# Fitting a minibinder to mannose-6-phosphate isomerase

Let's begin on the surface of mannose-6-phosphate isomerase from Arthrobacter, where a helical stretch offers small and hydrophobic side chains, interspersed with polar and charged ones. Our 64-residue minibinder covers this patch with its second and third helices. Nothing here comes from an assay: every structure and every effect on binding is a model's prediction.

Here is the target: MLTPHLYDTVPTVSQRGTLTAARGPGLLIDWDPADIPDALDRLAEQHPEHFTGPDALPQHPVPFRMRLLDAGAPPPILIHPSVEQAQAGFIREQARGVPMGAGNRNYKDCHAKVEVAVAVSPVSVLSGERNPATLREVAEGLDLPWLRSFVTFQHESPSHAVLRMTRDEQQRALRETNFAVDRATNPTGAVADTVATVRRLRELFPGDRGILYAVCMNHIHLEPGQAMVTPAGCLHTYVSGQAVVLMSISENSLRVGLTRDYVDTGELQQVLREDQPTPAPLPVIPVDGFQDRIPLWSEDLHLGRAVLDDTEETVQLGRFAIVLSAKGRAEITVGGTTTPVSEGCRVLYLGDPAQARVRGPAQLFIATRR

And here is the starting binder: NILQIVKAAAKEAKEEGDEEGLRLVKTLIKLIEETDDEEELEKDFKVFWEIFKEWRRRRRRRRR

This is the structural model for those sequences.
Amino acid sequence: MLTPHLYDTVPTVSQRGTLTAARGPGLLIDWDPADIPDALDRLAEQHPEHFTGPDALPQHPVPFRMRLLDAGAPPPILIHPSVEQAQAGFIREQARGVPMGAGNRNYKDCHAKVEVAVAVSPVSVLSGERNPATLREVAEGLDLPWLRSFVTFQHESPSHAVLRMTRDEQQRALRETNFAVDRATNPTGAVADTVATVRRLRELFPGDRGILYAVCMNHIHLEPGQAMVTPAGCLHTYVSGQAVVLMSISENSLRVGLTRDYVDTGELQQVLREDQPTPAPLPVIPVDGFQDRIPLWSEDLHLGRAVLDDTEETVQLGRFAIVLSAKGRAEITVGGTTTPVSEGCRVLYLGDPAQARVRGPAQLFIATRR
Amino acid sequence: NILQIVKAAAKEAKEEGDEEGLRLVKTLIKLIEETDDEEELEKDFKVFWEIFKEWRRRRRRRRR
């Protein structure tokens, strides 16, 4: 059902793209993920009476995006800049007249991009750089000359070493890697993870330098309901499985590999951290028998994961909420109005804080701002 | 005298507890230190100043 291009629209049958004019509970819409930043602007244009006075709906930037990721087509390996790097980069690119839509534009706003991923199915994540012992295990287990050289000298991180490779060096390393993976027998541990990842990625991205980065990155396996964040300056991507991704409003990401698009290697040298720690799953907090809370980057923001059967349960909505069904079909009832949430679809709530009734069977994600 | 304007902006943001504005000013100071072309510095400052004024305007609306 979900498309392999990630962040693609999922068909919706609810609401037919119409925003309700009613104030408070029942303002539920479904829209294309690409249009989320503009949804409040369009609503304010259509219903200005809802955005004035003491009970006005918010007229501030949308606080987050929420998408369903299907890594059947892995996204590019990305790095998010720090807020300081984003500000400096945005100022410089604006001052130099780099068009906002140019393929070589790195910074599109002054904000850091923060991203929390929550597994819907088992998910394989590449995040940060493997520690030296793991890199040595892989280099020895696959007999990889290029990786053994990096591990032996330890003068810089292997990710930086890959970044500095010439095109010829990259192609030689890829041939060595393919040969080693082709002849591997009964690999275990990190070597097995590496063989599986390389085989998958070379089918999808033959000859891509991102495969070399993937060899250097931590392979992390999330079970459904587990969550994680990759810090700014650290490499990341998703190579299999389905996850819900909650992101701050920023498009500031630098491409690293697993892509045909422009890669700014000079800027990557500035943004890529040399100390890329192994991330740990976030401490997900049980709320009750059907939902968990995932910690976020702001106290104003709340993300809940609800695993529903066909019984009715109660969830809380703040003044702004996005409800996404990652699996199955749910119904959500607010103020006497029941709205379906089909698999892969999202609905928006704008109104007074309210209790909502939900019924599955479904796996819902509810992101809200108080 | 860009540097003096920037230092005054930093002082004002700090006194008002404007952490977001102060961070942006510190970013410009680093750009000044890295830029030796006066024309490029002026362009950087113009971009910074437009952003800073808009953020200060939004902040005043929220406090109101």

On binder helix 2, R23 and E34 form salt bridges with target E84 and R92, respectively. Between them, binder L24, T27 and L31 cover target Q87, A88, I91 and R92. Helix 3 lies against target F90, I91, Q94 and A95 and reaches the loop residue C110. Each trial mutates the best design so far, which we call the parent sequence.

## Helix 2 and the surface around target Q87

Our first trial is L24I/E40I, after which the binder is predicted to bind far more loosely. Binder L24 rests against target Q87, while E40 only grazes target R96. The variant cannot be placed with confidence, so we have no new contacts to read. Isoleucine branches close to the backbone and may suit these helices less well, but either mutation could be responsible.

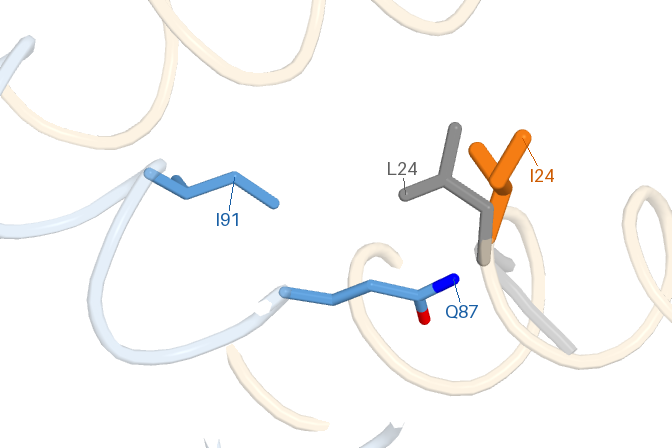
L24I beside target Q87 and I91, overlaid on the parent's pose, with the old side chain gray, the new one orange and target residues blue. Here and below, any dashes link polar atoms that lie close in one sampled model; the text follows the consensus of the predictions, so the two can differ.

With R23L, the predicted interface is far worse than that of the parent sequence. Binder R23 lies against target V83 and E84 and pairs with the latter's charge. Leucine is shorter and cannot form a salt bridge, which may explain why no reliable pose emerges.

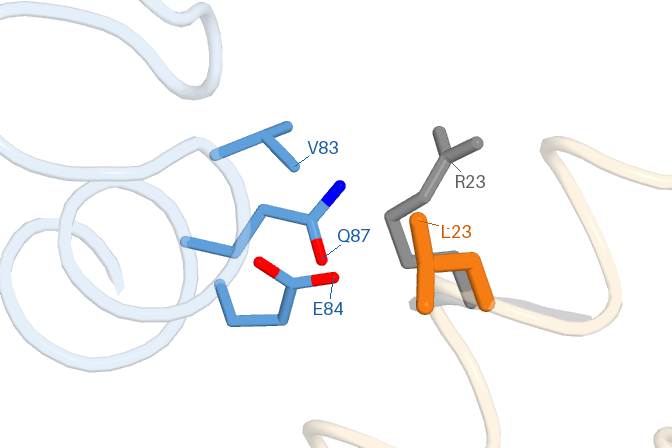
R23L overlaid on the parent's pose, with target V83, E84 and Q87.

Once L24Y/L31E is made, we expect a far looser grip than the parent sequence has. Binder L24 meets target Q87, and L31 nestles among target A88, I91 and R92; the variant's placement is uncertain. Burying a carboxylate against hydrocarbon is probably costly, even near an arginine, though the bulky tyrosine may also interfere.

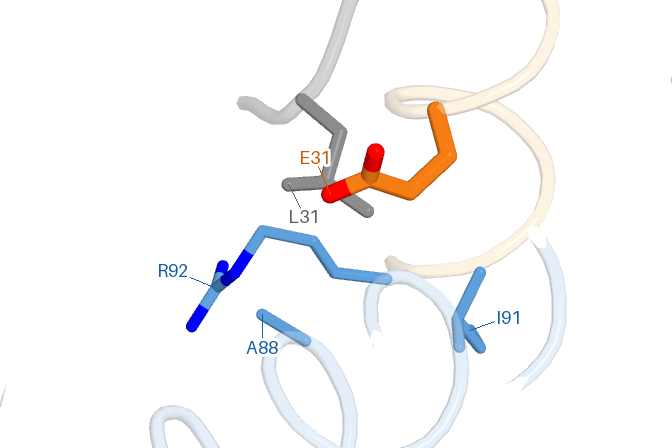
L31E beside target A88, I91 and R92.

Under L24F/T27F, predicted affinity falls steeply. Both original binder residues touch target Q87, and T27 also hydrogen bonds to it and leans on A88. The mutations remove that hydroxyl and put two rings about a turn apart. Crowding is plausible, but there is no dependable pose to confirm it.

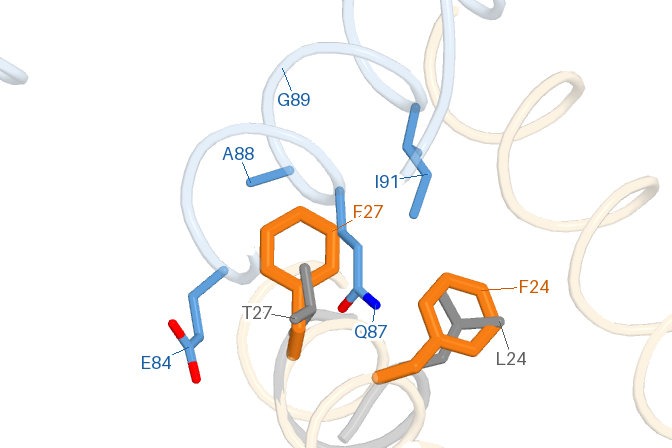
L24F/T27F overlaid on the parent's pose, with target E84, Q87, A88, G89 and I91.

## The flank of target I91 and the salt bridges

Next to the parent sequence, the F48Q variant is predicted to bind far worse. Binder F48 only brushes target I91, so that contact hardly explains why the variant finds no convincing position. Perhaps the ring supports the binder's own core in a way that polar glutamine cannot.

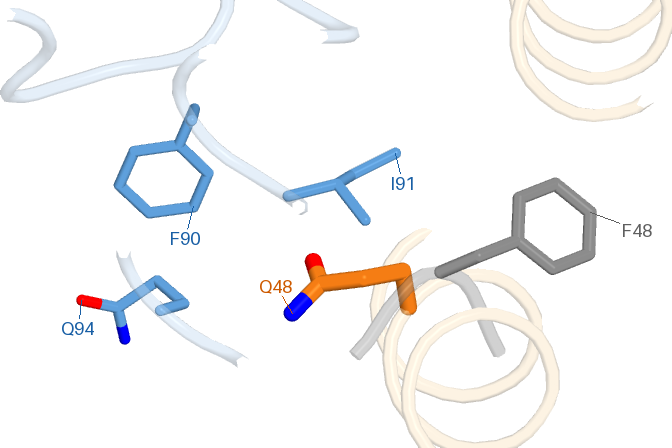
F48Q overlaid on the parent's pose, with target F90, I91 and Q94.

After R23E, the binder is expected to bind far more loosely. Where arginine pairs with target E84, we now offer another negative charge, and the pose becomes unreliable. Repulsion may contribute, but neutral leucine also fares badly, so losing arginine's charge and reach is the likelier shared cause.

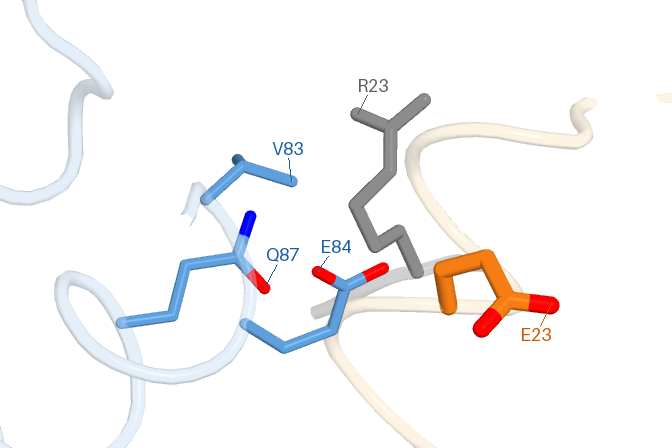
R23E beside target V83, E84 and Q87.

For E34R/K43R, the modelled interface is much poorer than that of the parent sequence. Binder position 43 touches target A95 with either side chain. At position 34, the salt bridge to target R92 disappears, and arginine finds no lasting partner. That charge reversal is the natural suspect, although we never see it alone.

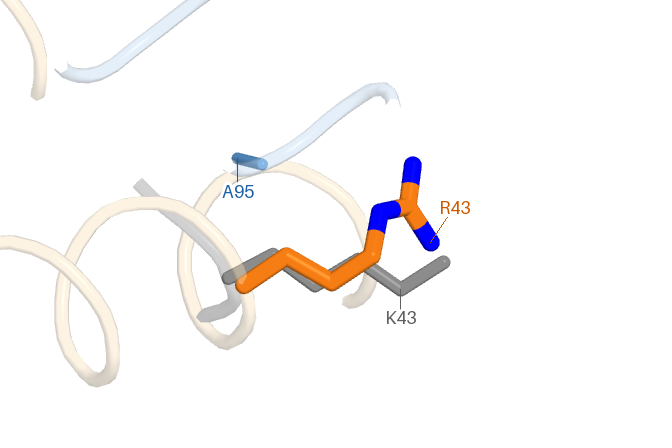
K43R beside target A95.

## The patches around target A95 and V83

Once K26R/D44L is made, the binder is expected to grip more tightly than the parent sequence does. Binder D44 touches target I91, whereas L44 covers both I91 and A95. Position 26 makes no steady contact before or after. Elsewhere, binder E20 gains a hydrogen bond to target Q87, and binder W55 leaves target C110. Leucine probably suits this nonpolar patch better than aspartate, though the two mutations are not separated. We carry both forward.

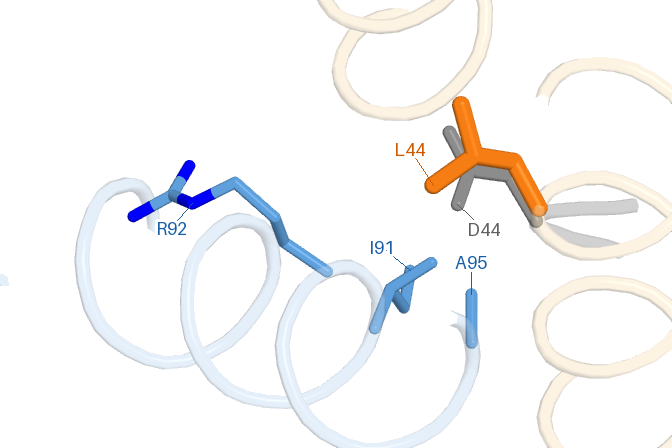
D44L beside target I91, R92 and A95.

Under E20M/R23K, computed affinity moves downward. Binder M20 reaches target V83 but gives up the hydrogen bond to Q87. Binder K23 keeps the V83 contact and the E84 salt bridge, yet loses the packing that arginine now has against target E84 and Q87. Charge alone may not be enough at position 23, but either mutation could account for the decline.

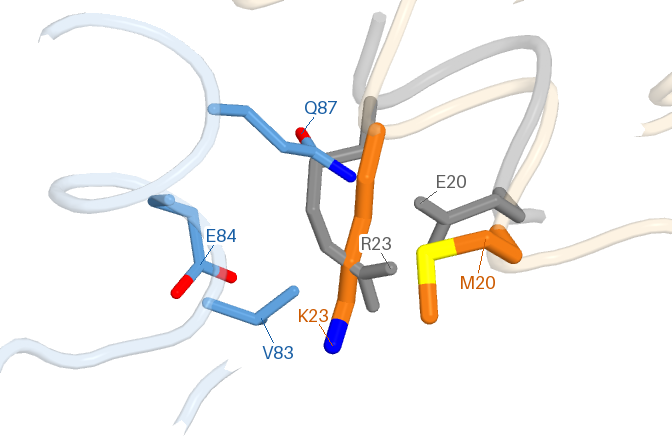
E20M/R23K beside target V83, E84 and Q87.

Compared with the parent sequence, V47L is predicted to bind far worse. Binder V47 sits among target I91, Q94 and A95, and with leucine there is no trustworthy pose. Both residues are hydrophobic, so we infer that this site is particular about size and shape.

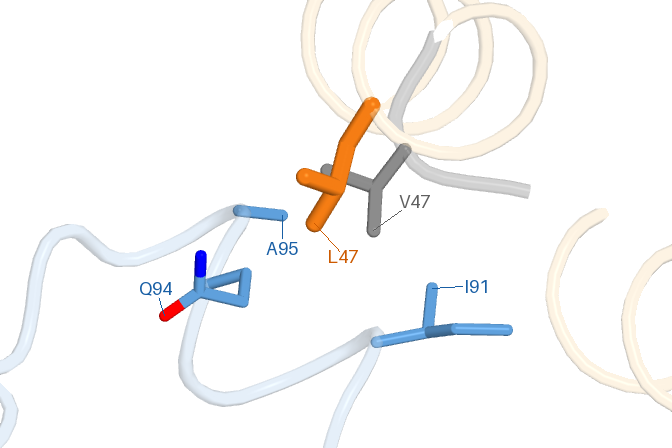
V47L beside target I91, Q94 and A95.

After E20N, the binder is predicted to bind more tightly. Binder position 20 loses its hydrogen bond to target Q87 and now merely skims it, while binder W55 regains target C110. The local contacts don't explain the gain; shedding a negative charge near target E84, or a small shift in seating, might. N20 joins the parent sequence.

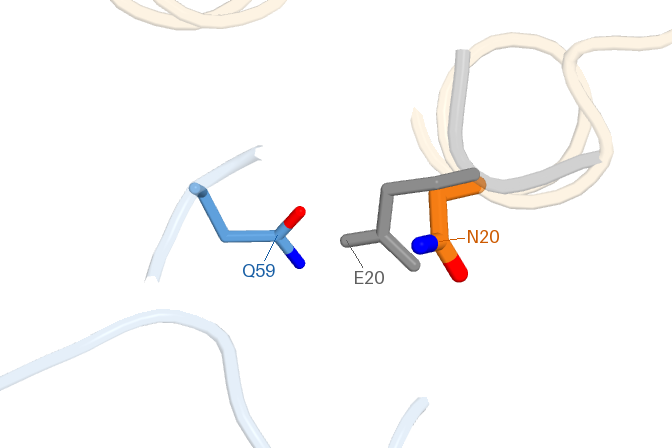
E20N with target Q59, the previous binder overlaid on the new pose.

## Helix 3 and its arginine tail

With V47K/R61K, the computed interface is far worse than that of the parent sequence. Binder R61 has no steady target partner, whereas V47 fits against target I91, Q94 and A95. The variant cannot be reliably positioned. A long, charged lysine at 47 is the probable difficulty, consistent with a site that rejects even leucine.

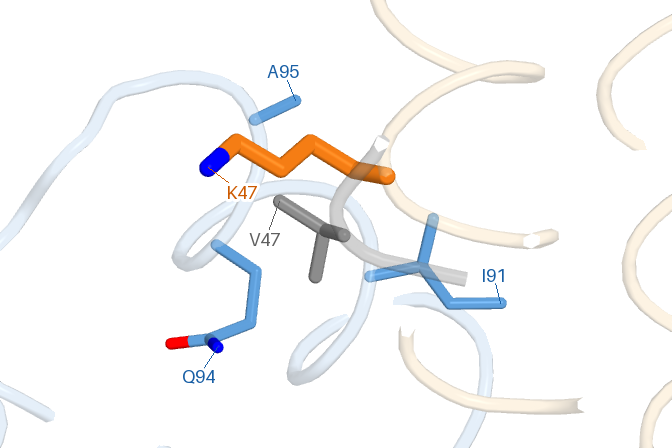
V47K beside target I91, Q94 and A95.

Once R58K/R62G is made, we expect about the same grip as before. Binder R58 grazes target P58, Q59 and H60, and binder R62 grazes target T52. Neither replacement keeps a steady contact, suggesting that these glancing touches add little. The parent sequence stays unchanged.

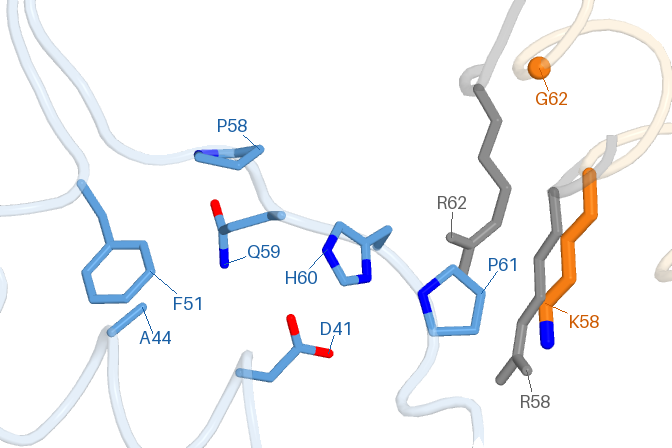
R58K/R62G with target residues including P58, Q59 and H60.

## Target Q87 and the surface near P58

Under T27V/R58A, predicted affinity moves upward. Valine has much the shape of threonine, with a methyl replacing the hydroxyl. Binder V27 loses the hydrogen bond to target Q87, still rests on Q87 and A88, and adds E84. Binder A58 makes no steady contact, and binder I51 loses a contact it has acquired with target C110. Better packing at 27 is a reasonable explanation, though helix-friendly alanine may help too. We keep both mutations.

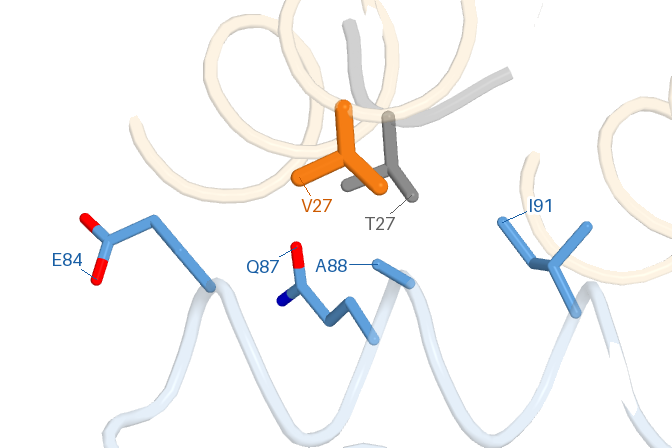
T27V beside target E84, Q87, A88 and I91.

Next to the parent sequence, the L24A/A58I variant is predicted to bind worse. Binder position 24 trades its packing against target Q87 for a backbone hydrogen bond, and the backbone of binder N20 bonds to Q87 too. Binder I58 meets target P58, and I51 returns to target C110, but binder R23 loses its salt bridge with target E84. The new contacts apparently cannot repay the lost packing and charge pair, and neither mutation is kept.

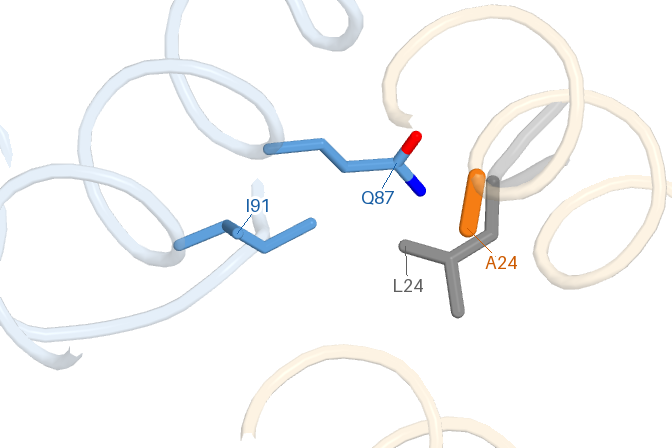
L24A beside target Q87 and I91.

## The whole interface

The best design carries E20N/K26R/T27V/D44L/R58A. Its interface is modelled with confidence, and it is predicted to bind far better than the starting binder.

Here is its sequence: NILQIVKAAAKEAKEEGDENGLRLVRVLIKLIEETDDEEELEKLFKVFWEIFKEWRRARRRRRR

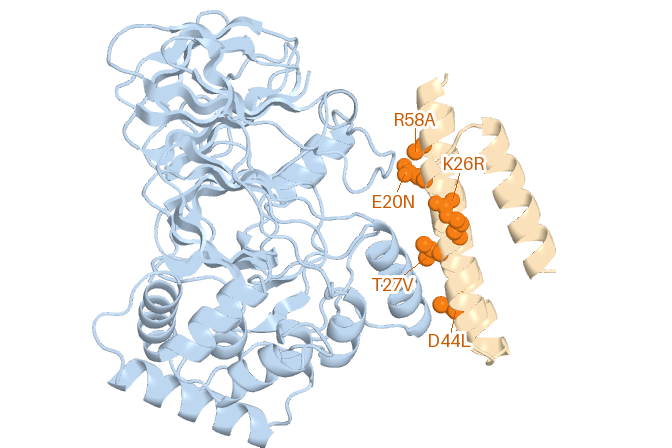
The final complex, with the target pale blue, the binder pale orange and side chains that differ from the start as orange spheres.

So what does this target want? On binder helix 2, the predictions favor arginine at 23 against target V83, E84 and Q87, leucine at 24 on Q87, compact valine at 27, and leucine at 31 over A88 and I91. At binder position 20, they prefer neutral asparagine to glutamate.

On helix 3, they favor leucine at 44 and valine at 47 over target I91 and A95, with F48 retained alongside. Binder K43 also meets target A95, while I51 and W55, never mutated, cover target F90 and C110. The support for V27 and L44 comes only from paired mutations.

The predictions argue against larger side chains at binder position 47 and against leucine or glutamate at 23. With less certainty, they discourage rings at 24 and 27, an acid at 31 and charge reversal at 34. Above all, they favor closely fitting nonpolar side chains beside an intact salt bridge to target E84, even at the price of a hydrogen bond to Q87.